Student: The target is bacterial large ribosomal subunit protein uL18, with this sequence: MKNKKLLKKELRKKRIRSKIQGSDKKPRLSVYRSSKHIYAQVINDSKSETLVSVNDREVKDEKKRSKMEIALESGKIIAQKAIKQKIHEVVFDRNGNKYHGRVKALAEGAREGGLKF

The starting nanobody, numbered sequentially along its chain, is: QVKLEESGGGSVQAGGSLRLSCAASGHSFRILIGGWFRQVPGKEREGVARINAGSGRTWYADSVRDRFTISQDNAKNTVYLQMNSLKLEDTAIYYCTLRVLLLDLDVPPKFVWGQGTQVTVSS

Predicted complex (target, then binder):
């Protein structure tokens, strides 16, 4: 039997994901966080296609930024890539993570970079 | 690397049933999304069914709703498409696709596609 905390996370993901699908018209901005890195992808679920992506290693870290600052900049980068492909609106998918920390920073960076969600 | 092995295709009479399987194998991965697409020669590939492995939420094309069922067995890393009440119009090449996360590599999730399996429905 799954522990109670893990079960709560799965139920929360179920409720959120029931409304999250990316399409040609409004792709999905999906955020994946590992222990070391944060990634984001803009996905067309109707075609099972990744349209643009960012790895936090793409952030040039000449000033030794924090993980939060790197996440913010990663958000700006993926927004710029999306806009170059004429994608201005997305649905945000935090993949069950809480909307705080690096996930929030990436989303704020993406909004600052021009994505609407 | 994750490899997909599709099986269960073939020929069947209209009104019959087939069950497609898509078994994923590889080193230390997790399936995030499973899906099936089909393509009739001369037409664009179309989505048939999709399942979110975490939530269990499904999606179906209108043309197959209530006849096809997508499901998963996470212990076997396998996604299934149960196709009931098959029609001539269901004849196509069926492709499995999975969005996977490689657990031991620090890389983003990616889509992997099968080679396709022929389904032929005859009267």
């Amino acid at each position: 039997m799954k522990n109670k905390k893990l079960l709560k996370k799965e139920l929360r993901k179920k409720r959120i994901r029931s409304k999250i699908q990316g399409s040609d018209k409004k792709p999905r901005l999906s955020v994946y966080r590992s222990s070391k890195h944060i990634y984001a992808q803009v996905i067309n679920d109707s075609k099972s296609e990744t349209l643009v992506s960012v790895n936090d290693r793409e952030v040039k870290d000449e000033k030794k930024r924090s993980k939060m600052e790197i996440a913010l900049e990663s958000g700006k980068i993926i927004a710029q890539k999306a806009i170059k492909q004429k994608i201005h609106e997305v649905v945000f998918d935090r993949n069950g993570n809480k909307y705080h920390g690096r996930v929030k920073a990436l989303a704020e960076g993406a909004r600052e970079g021009g994505l609407k969600f | 690397q994750v490899k997909l092995e599709e099986s269960g295709g073939g020929s069947v009479q209209a009104g019959g049933s087939l069950r497609l399987s898509c078994a994923a194998s590889g080193h230390s991965f997790r399936i995030l999304i499973g899906g099936w697409f089909r393509q009739v020669p001369g037409k664009e590939r179309e989505g048939v069914a999709r399942i979110n492995a975490g939530s269990g939420r499904t999606w179906y094309a209108d043309s197959v709703r209530d006849r096809f069922t997508i499901s998963q067995d996470n212990a076997k890393n396998t996604v299934y498409l149960q196709m009931n009440s098959l029609k001539l119009e269901d004849t196509a090449i069926y492709y499995c696709t999975l969005r996977v996360l490689l657990l031991d590599l620090d890389v983003p999730p990616k889509f992997v596609w099968g080679q396709g399996t022929q389904v032929t429905v005859s009267s």

Tutor: All structures here are computer models, and the effects on binding are predicted from them, not measured.

Student: The first mutant changes binder isoleucine 33 to lysine, leucine 101 to glycine, valine 107 to alanine and proline 109 to tyrosine. What happens?

Tutor: Ile33 grazes target Arg28 and Asp45, and Val107 grazes target Tyr39. Leu101 and Pro109 rest against target Tyr32, and the proline's backbone hydrogen-bonds to target Gln41. The mutant comes out far behind the starting design, our reference, in the prediction. No reliable bound arrangement emerges, so contacts cannot identify the cause.

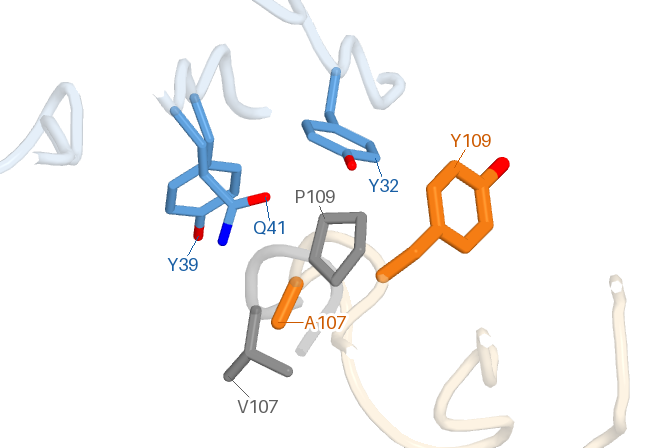
Proline 109 to tyrosine and valine 107 to alanine, with old side chains gray, new ones orange, and target Tyr32, Tyr39 and Gln41 blue. Each close-up shows one of several predicted models, with close polar atoms joined by dashes; the text follows the consensus of the predictions, so the two can differ.

Student: What about binder arginine 50 to phenylalanine?

Tutor: Arg50, in CDR2, hydrogen-bonds to target Gln21 and the backbone of target Asp45. Predicted binding is greatly reduced, and the nanobody cannot be placed with confidence. Phenylalanine's ring cannot donate those hydrogen bonds, which probably explains the loss.

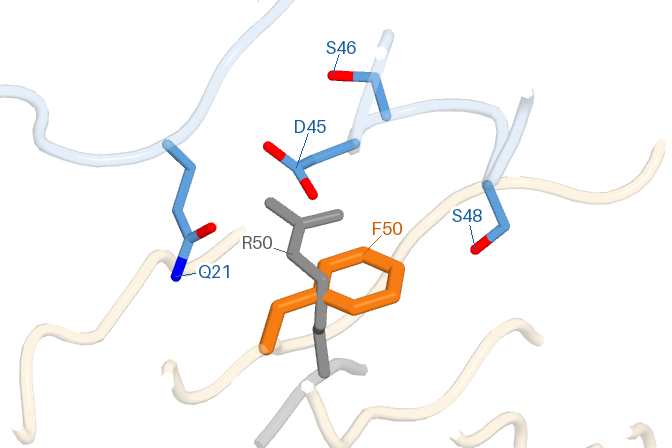
Arginine 50 to phenylalanine, with target Gln21, Asp45, Ser46 and Ser48.

Student: And binder serine 55 to threonine, leucine 101 to arginine and proline 109 to lysine?

Tutor: Ser55 brushes target Lys14, while Leu101 and Pro109 meet target Tyr32. The predicted effect is strongly negative, again without a trustworthy complex. Long, charged side chains may suit this aromatic patch poorly, but their effects cannot be separated.

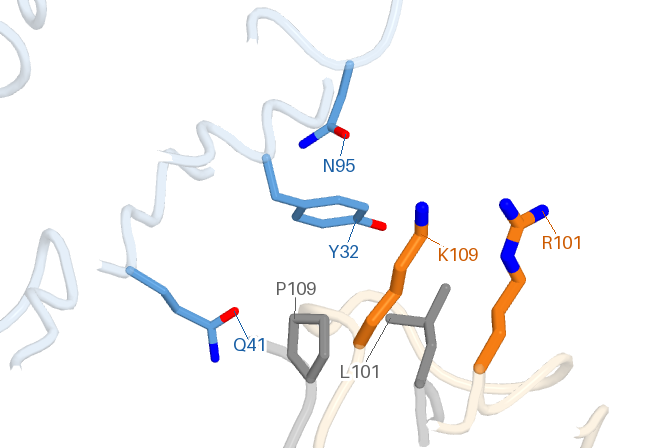
Proline 109 to lysine and leucine 101 to arginine, with target Tyr32, Gln41 and Asn95.

Student: What does binder isoleucine 33 to glutamate do?

Tutor: Ile33, in CDR1, only skims target Arg28 and Asp45. This mutant is predicted to bind more tightly and becomes the reference. Glu33 forms a salt bridge with target Arg28, apparently outweighing repulsion from target Asp45 and Asp93. The nanobody also shifts: its Arg50 and Arg57 pair with those aspartates, respectively, and its Asn52 hydrogen-bonds to target Asn95, although its Arg57 and Asp106 give up some hydrogen bonding.

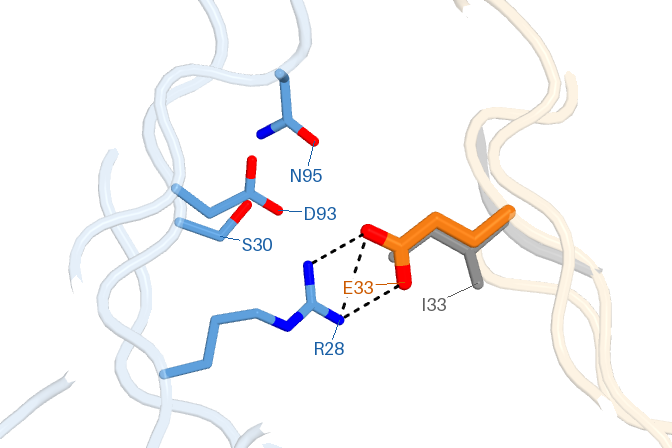
Isoleucine 33 to glutamate, with the old binder overlaid on the new pose, near target Arg28, Asp93 and Asn95.

Student: Suppose we change binder arginine 99 to glutamate, aspartate 106 to glutamate and proline 109 to valine.

Tutor: In CDR3, Arg99 hydrogen-bonds to target Ser30 and Gln41, Asp106 bonds to target Tyr39 and Arg57, and Pro109 lies against target Tyr39 and Gln41. Predicted binding falls far below the reference. Glu99 keeps only the Gln41 bond, Glu106 loses the salt bridge to target Arg57, and Val109 has no lasting contact. The loop seems to loosen at several points.

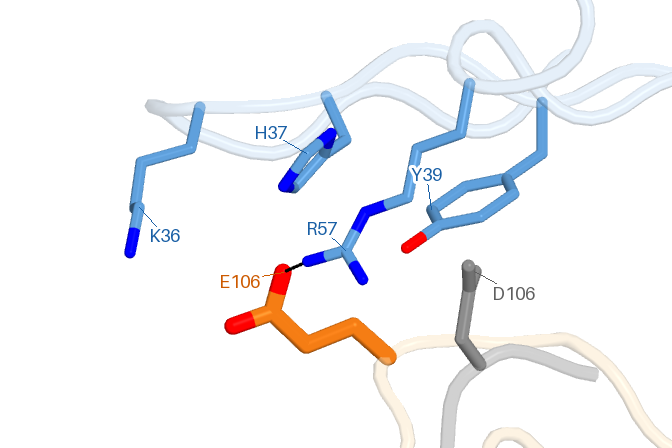
Aspartate 106 to glutamate, with the old binder overlaid on the new pose, near target His37, Tyr39 and Arg57.

Student: How about binder leucine 32 to tyrosine, arginine 57 to glycine and arginine 99 to tyrosine?

Tutor: Leu32 touches target Tyr32, binder Arg57 meets target Ile20 and Asp93, and Arg99 links target Ser30 and Gln41. The mutant comes out behind in the prediction. Both new tyrosines lean on target Tyr32, but the Ser30 hydrogen bond and Asp93 salt bridge disappear. The added packing may not repay those polar losses.

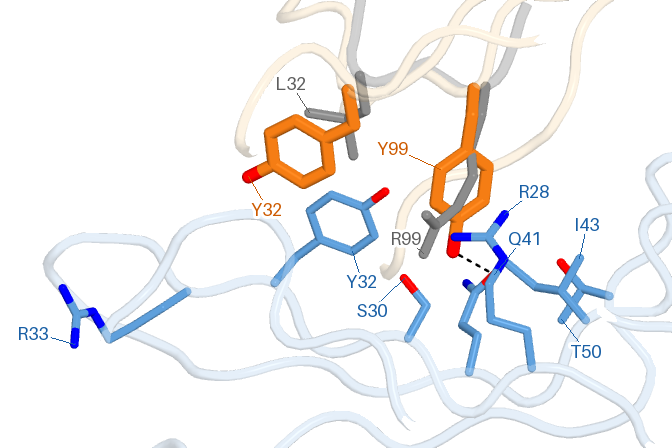
Arginine 99 to tyrosine and leucine 32 to tyrosine, with target Ser30, Tyr32, Gln41 and Ile43.

Student: And binder proline 108 to tryptophan?

Tutor: Pro108 sits against target Tyr39. The mutant is predicted to bind more weakly. Trp108 instead lies along target Ser53, Val54 and Asn55, hydrogen-bonding to the serine. Its bulk may fit this part of the loop poorly despite the new contacts.

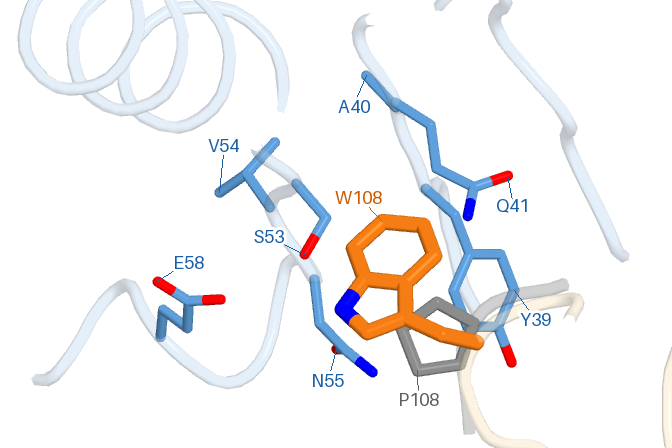
Proline 108 to tryptophan, with target Tyr39, Ser53, Val54 and Asn55.

Student: What follows from binder glutamate 33 to phenylalanine?

Tutor: Glu33 pairs with target Arg28. Predicted binding is sharply reduced. Phe33 still touches that arginine but cannot balance its charge, and binder Arg57 loses its bridge to target Asp93. Together with the isoleucine comparison, this suggests that negative charge matters here more than hydrophobic contact.

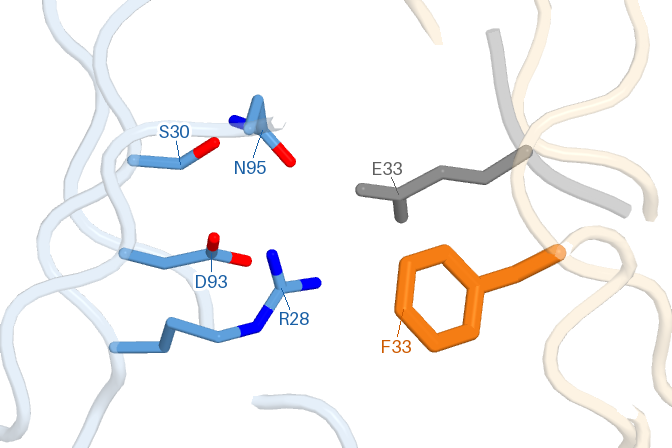
Glutamate 33 to phenylalanine, with target Arg28, Ser30, Asp93 and Asn95.

Student: What about binder leucine 32 to arginine?

Tutor: Leu32 rests on target Tyr32. Predicted binding is essentially unchanged, so the reference stays. Arg32 merely brushes target Asn95, and binder Pro108 gains contact with target Gln41. CDR2 loses its salt bridges to target Asp45 and Asp93 and its hydrogen bond to Asn95. The contacts do not explain why this costs so little.

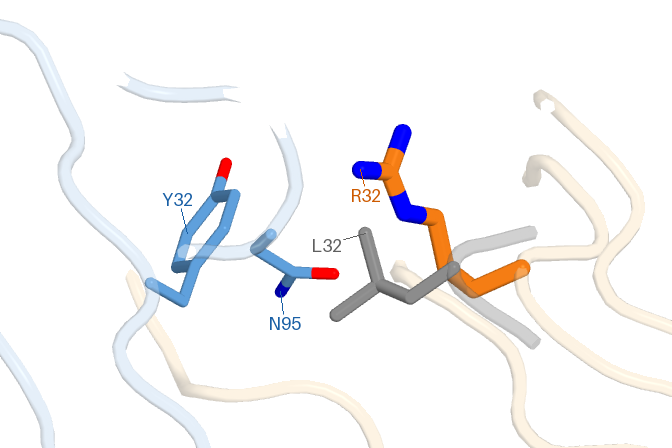
Leucine 32 to arginine, with target Tyr32 and Asn95.

Student: And binder arginine 30 to serine, serine 55 to asparagine, arginine 99 to lysine and lysine 110 to glutamine?

Tutor: Arg30 hydrogen-bonds to target Tyr32, and Arg99 to target Ser30 and Gln41; Ser55 and Lys110 have no stable partners. The prediction is about level with the reference, which we keep. Binder Ser30 and Gln110 make no lasting contact, and binder Asn55 skims target Asn95 and Gly96. Lys99 preserves the bonds to target Ser30 and Gln41, suggesting that another long, positive donor can serve there.

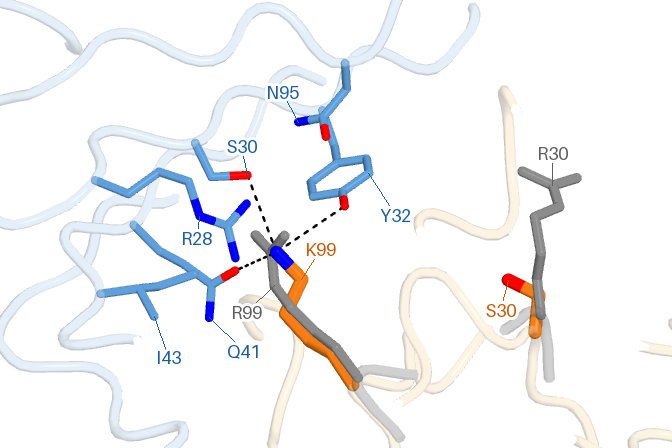
Arginine 99 to lysine and arginine 30 to serine, with target Ser30, Tyr32 and Gln41.

Student: What happens with binder asparagine 52 to tyrosine, arginine 57 to glycine, threonine 58 to asparagine and proline 108 to glycine?

Tutor: Asn52 hydrogen-bonds to target Asn95, binder Arg57 meets target Ile20 and Asp93, Thr58 grazes target Lys19, and Pro108 touches target Tyr39. The mutant comes out ahead in the prediction, so all four replacements join Glu33 in the reference.

The nanobody repositions, with Tyr52 against target Ile20 and Arg28 and hydrogen-bonded to target Asp45, which loses its salt bridge to binder Arg50. Gly57 has no stable partner, Asn58 brushes target Ile16 and Arg17, and Gly108 brushes target Tyr39 and Asn55. Tyrosine's ring and hydroxyl plausibly suit this mixed surface, but its contribution is not isolated.

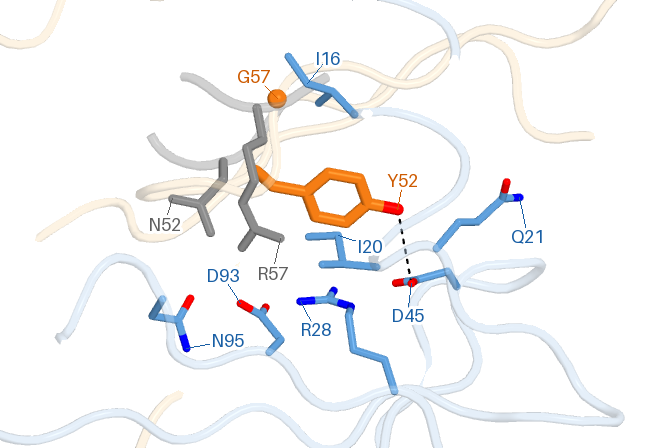
Asparagine 52 to tyrosine and arginine 57 to glycine, with target Ile20, Arg28, Asp45 and Asp93.

Student: How about binder tyrosine 52 to serine, asparagine 58 to tryptophan and aspartate 106 to glutamine?

Tutor: Tyr52 and Asn58 sit as just described, while Asp106 touches target His37 and pairs with target Arg57. Predicted binding hardly changes, and the reference stands. Ser52 only grazes target Asn95, and Gln106 keeps just a backbone hydrogen bond to target Asn55. However, Trp58 settles against target Arg17, and a shift restores binder Arg50's bridge to target Asp45. These gains may offset the losses.

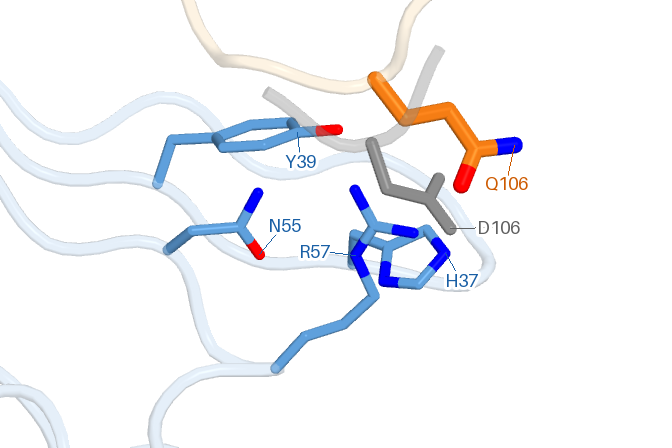
Aspartate 106 to glutamine, with target His37, Tyr39, Asn55 and Arg57.

Student: And binder alanine 53 to leucine, valine 107 to asparagine and proline 109 to asparagine?

Tutor: Ala53 has no regular contact, Val107 skims target Tyr39 and Asn55, and Pro109 lies against target Tyr39 and Gln41. The predicted effect is negative. Leu53 and Asn107 add little contact, while Asn109 hydrogen-bonds to Gln41 but loses the proline's backbone bond and Tyr39 packing. Proline's rigid ring may help position the backbone, though the other replacements could contribute.

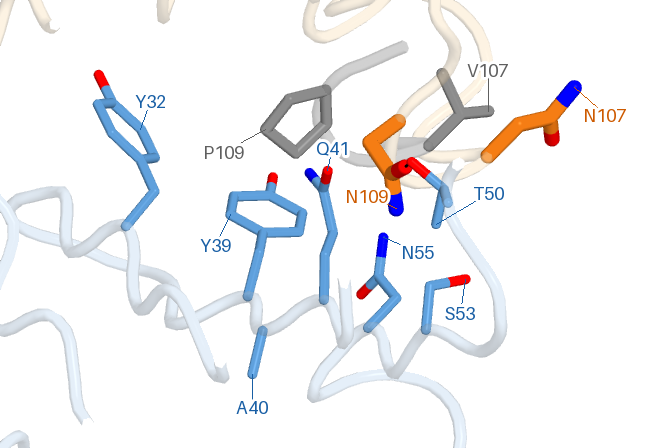
Proline 109 to asparagine and valine 107 to asparagine, with target Tyr39, Gln41 and Asn55.

Student: What about binder glycine 56 to arginine, arginine 99 to tyrosine and glycine 108 to arginine?

Tutor: Gly56 lightly touches target Ile16 and Ile20, Arg99 bonds to target Ser30 and Gln41, and Gly108 skims target Tyr39 and Asn55. This mutant is predicted to bind more weakly. Arg56 gains a salt bridge to target Asp93 and a hydrogen bond to target Asn95, and Arg108 bonds to target Ser53. Yet Tyr99 again lacks the Ser30 bond. That loss, or bulk at binder position 108, may outweigh the gains.

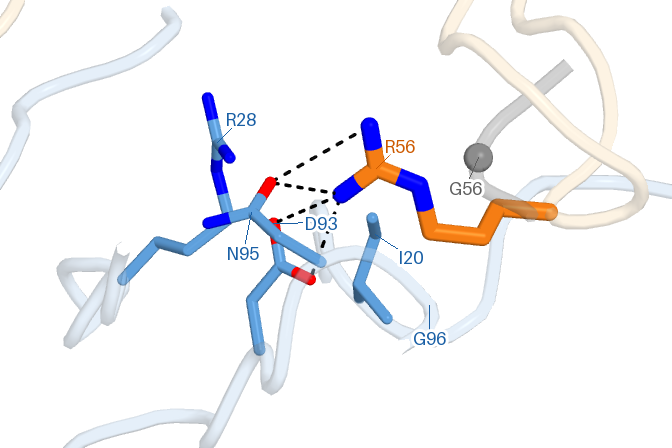
Glycine 56 to arginine, with target Ile20, Arg28, Asp93 and Asn95.

Student: Suppose we change binder serine 55 to arginine, arginine 99 to valine, aspartate 106 to glutamate and proline 109 to glycine.

Tutor: Ser55 grazes target Ile16 and Gly96, Arg99 and Pro109 both bond to target Gln41, and Asp106 pairs with target Arg57. The mutant comes out far behind in the prediction, with no dependable complex to inspect. Valine lacks arginine's donor groups and glycine lacks proline's rigidity, so CDR3 may lose its hold.

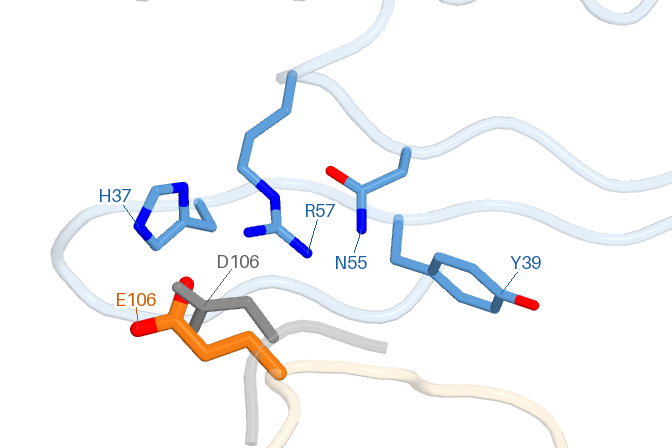
Aspartate 106 to glutamate, with target His37, Tyr39, Asn55 and Arg57.

Student: And binder glycine 54 to serine, leucine 101 to isoleucine and leucine 103 to isoleucine?

Tutor: Of these, only Leu101 has a consistent partner, target Tyr32. Predicted binding is improved, making this the reference. Ser54 now meets target Asn95, Ile101 keeps the Tyr32 contact, and Ile103 remains unengaged. Binder Pro109 also reaches Tyr32. A closer fit in both loops may be responsible, but no single replacement can take the credit.

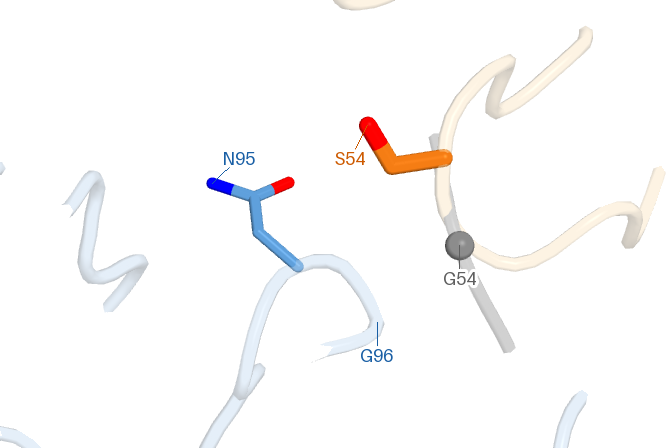
Glycine 54 to serine, with target Asn95 and Gly96.

Student: Which design is best overall?

Tutor: That one, which is predicted to bind far more tightly than the start and has a confidently modelled interface. It carries Glu33, Tyr52, Ser54, Gly57, Asn58, Ile101, Ile103 and Gly108: QVKLEESGGGSVQAGGSLRLSCAASGHSFRILEGGWFRQVPGKEREGVARIYASSGGNWYADSVRDRFTISQDNAKNTVYLQMNSLKLEDTAIYYCTLRVILIDLDVGPKFVWGQGTQVTVSS

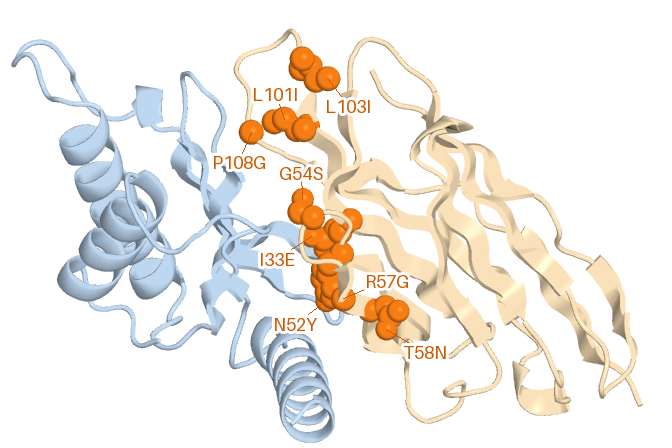
The final complex, with the target pale blue, the binder pale orange and side chains that differ from the start as orange spheres.

Student: So what does this target want from a binder?

Tutor: The predictions most directly favor glutamate at binder position 33, facing target Arg28, and a hydrogen-bonding arginine at 50, beside target Asp45. Combined replacements suggest arginine or lysine at 99 to reach target Ser30 and Gln41, leucine or isoleucine at 101 against target Tyr32, and proline at 109 against target Tyr32, Tyr39 and Gln41. Binder Phe37, Phe111 and Trp113 cover the area around target Ser48, though their importance is untested. Binder Tyr52 and Ser54 accompany gains, but positions 32 and 52 appear to allow alternatives.

The predictions disfavor hydrophobic residues at binder position 33, phenylalanine at 50 and bulk at 108. They also caution against replacing binder Pro109 or giving up position 99's hydrogen bond to target Ser30, even when new contacts appear elsewhere.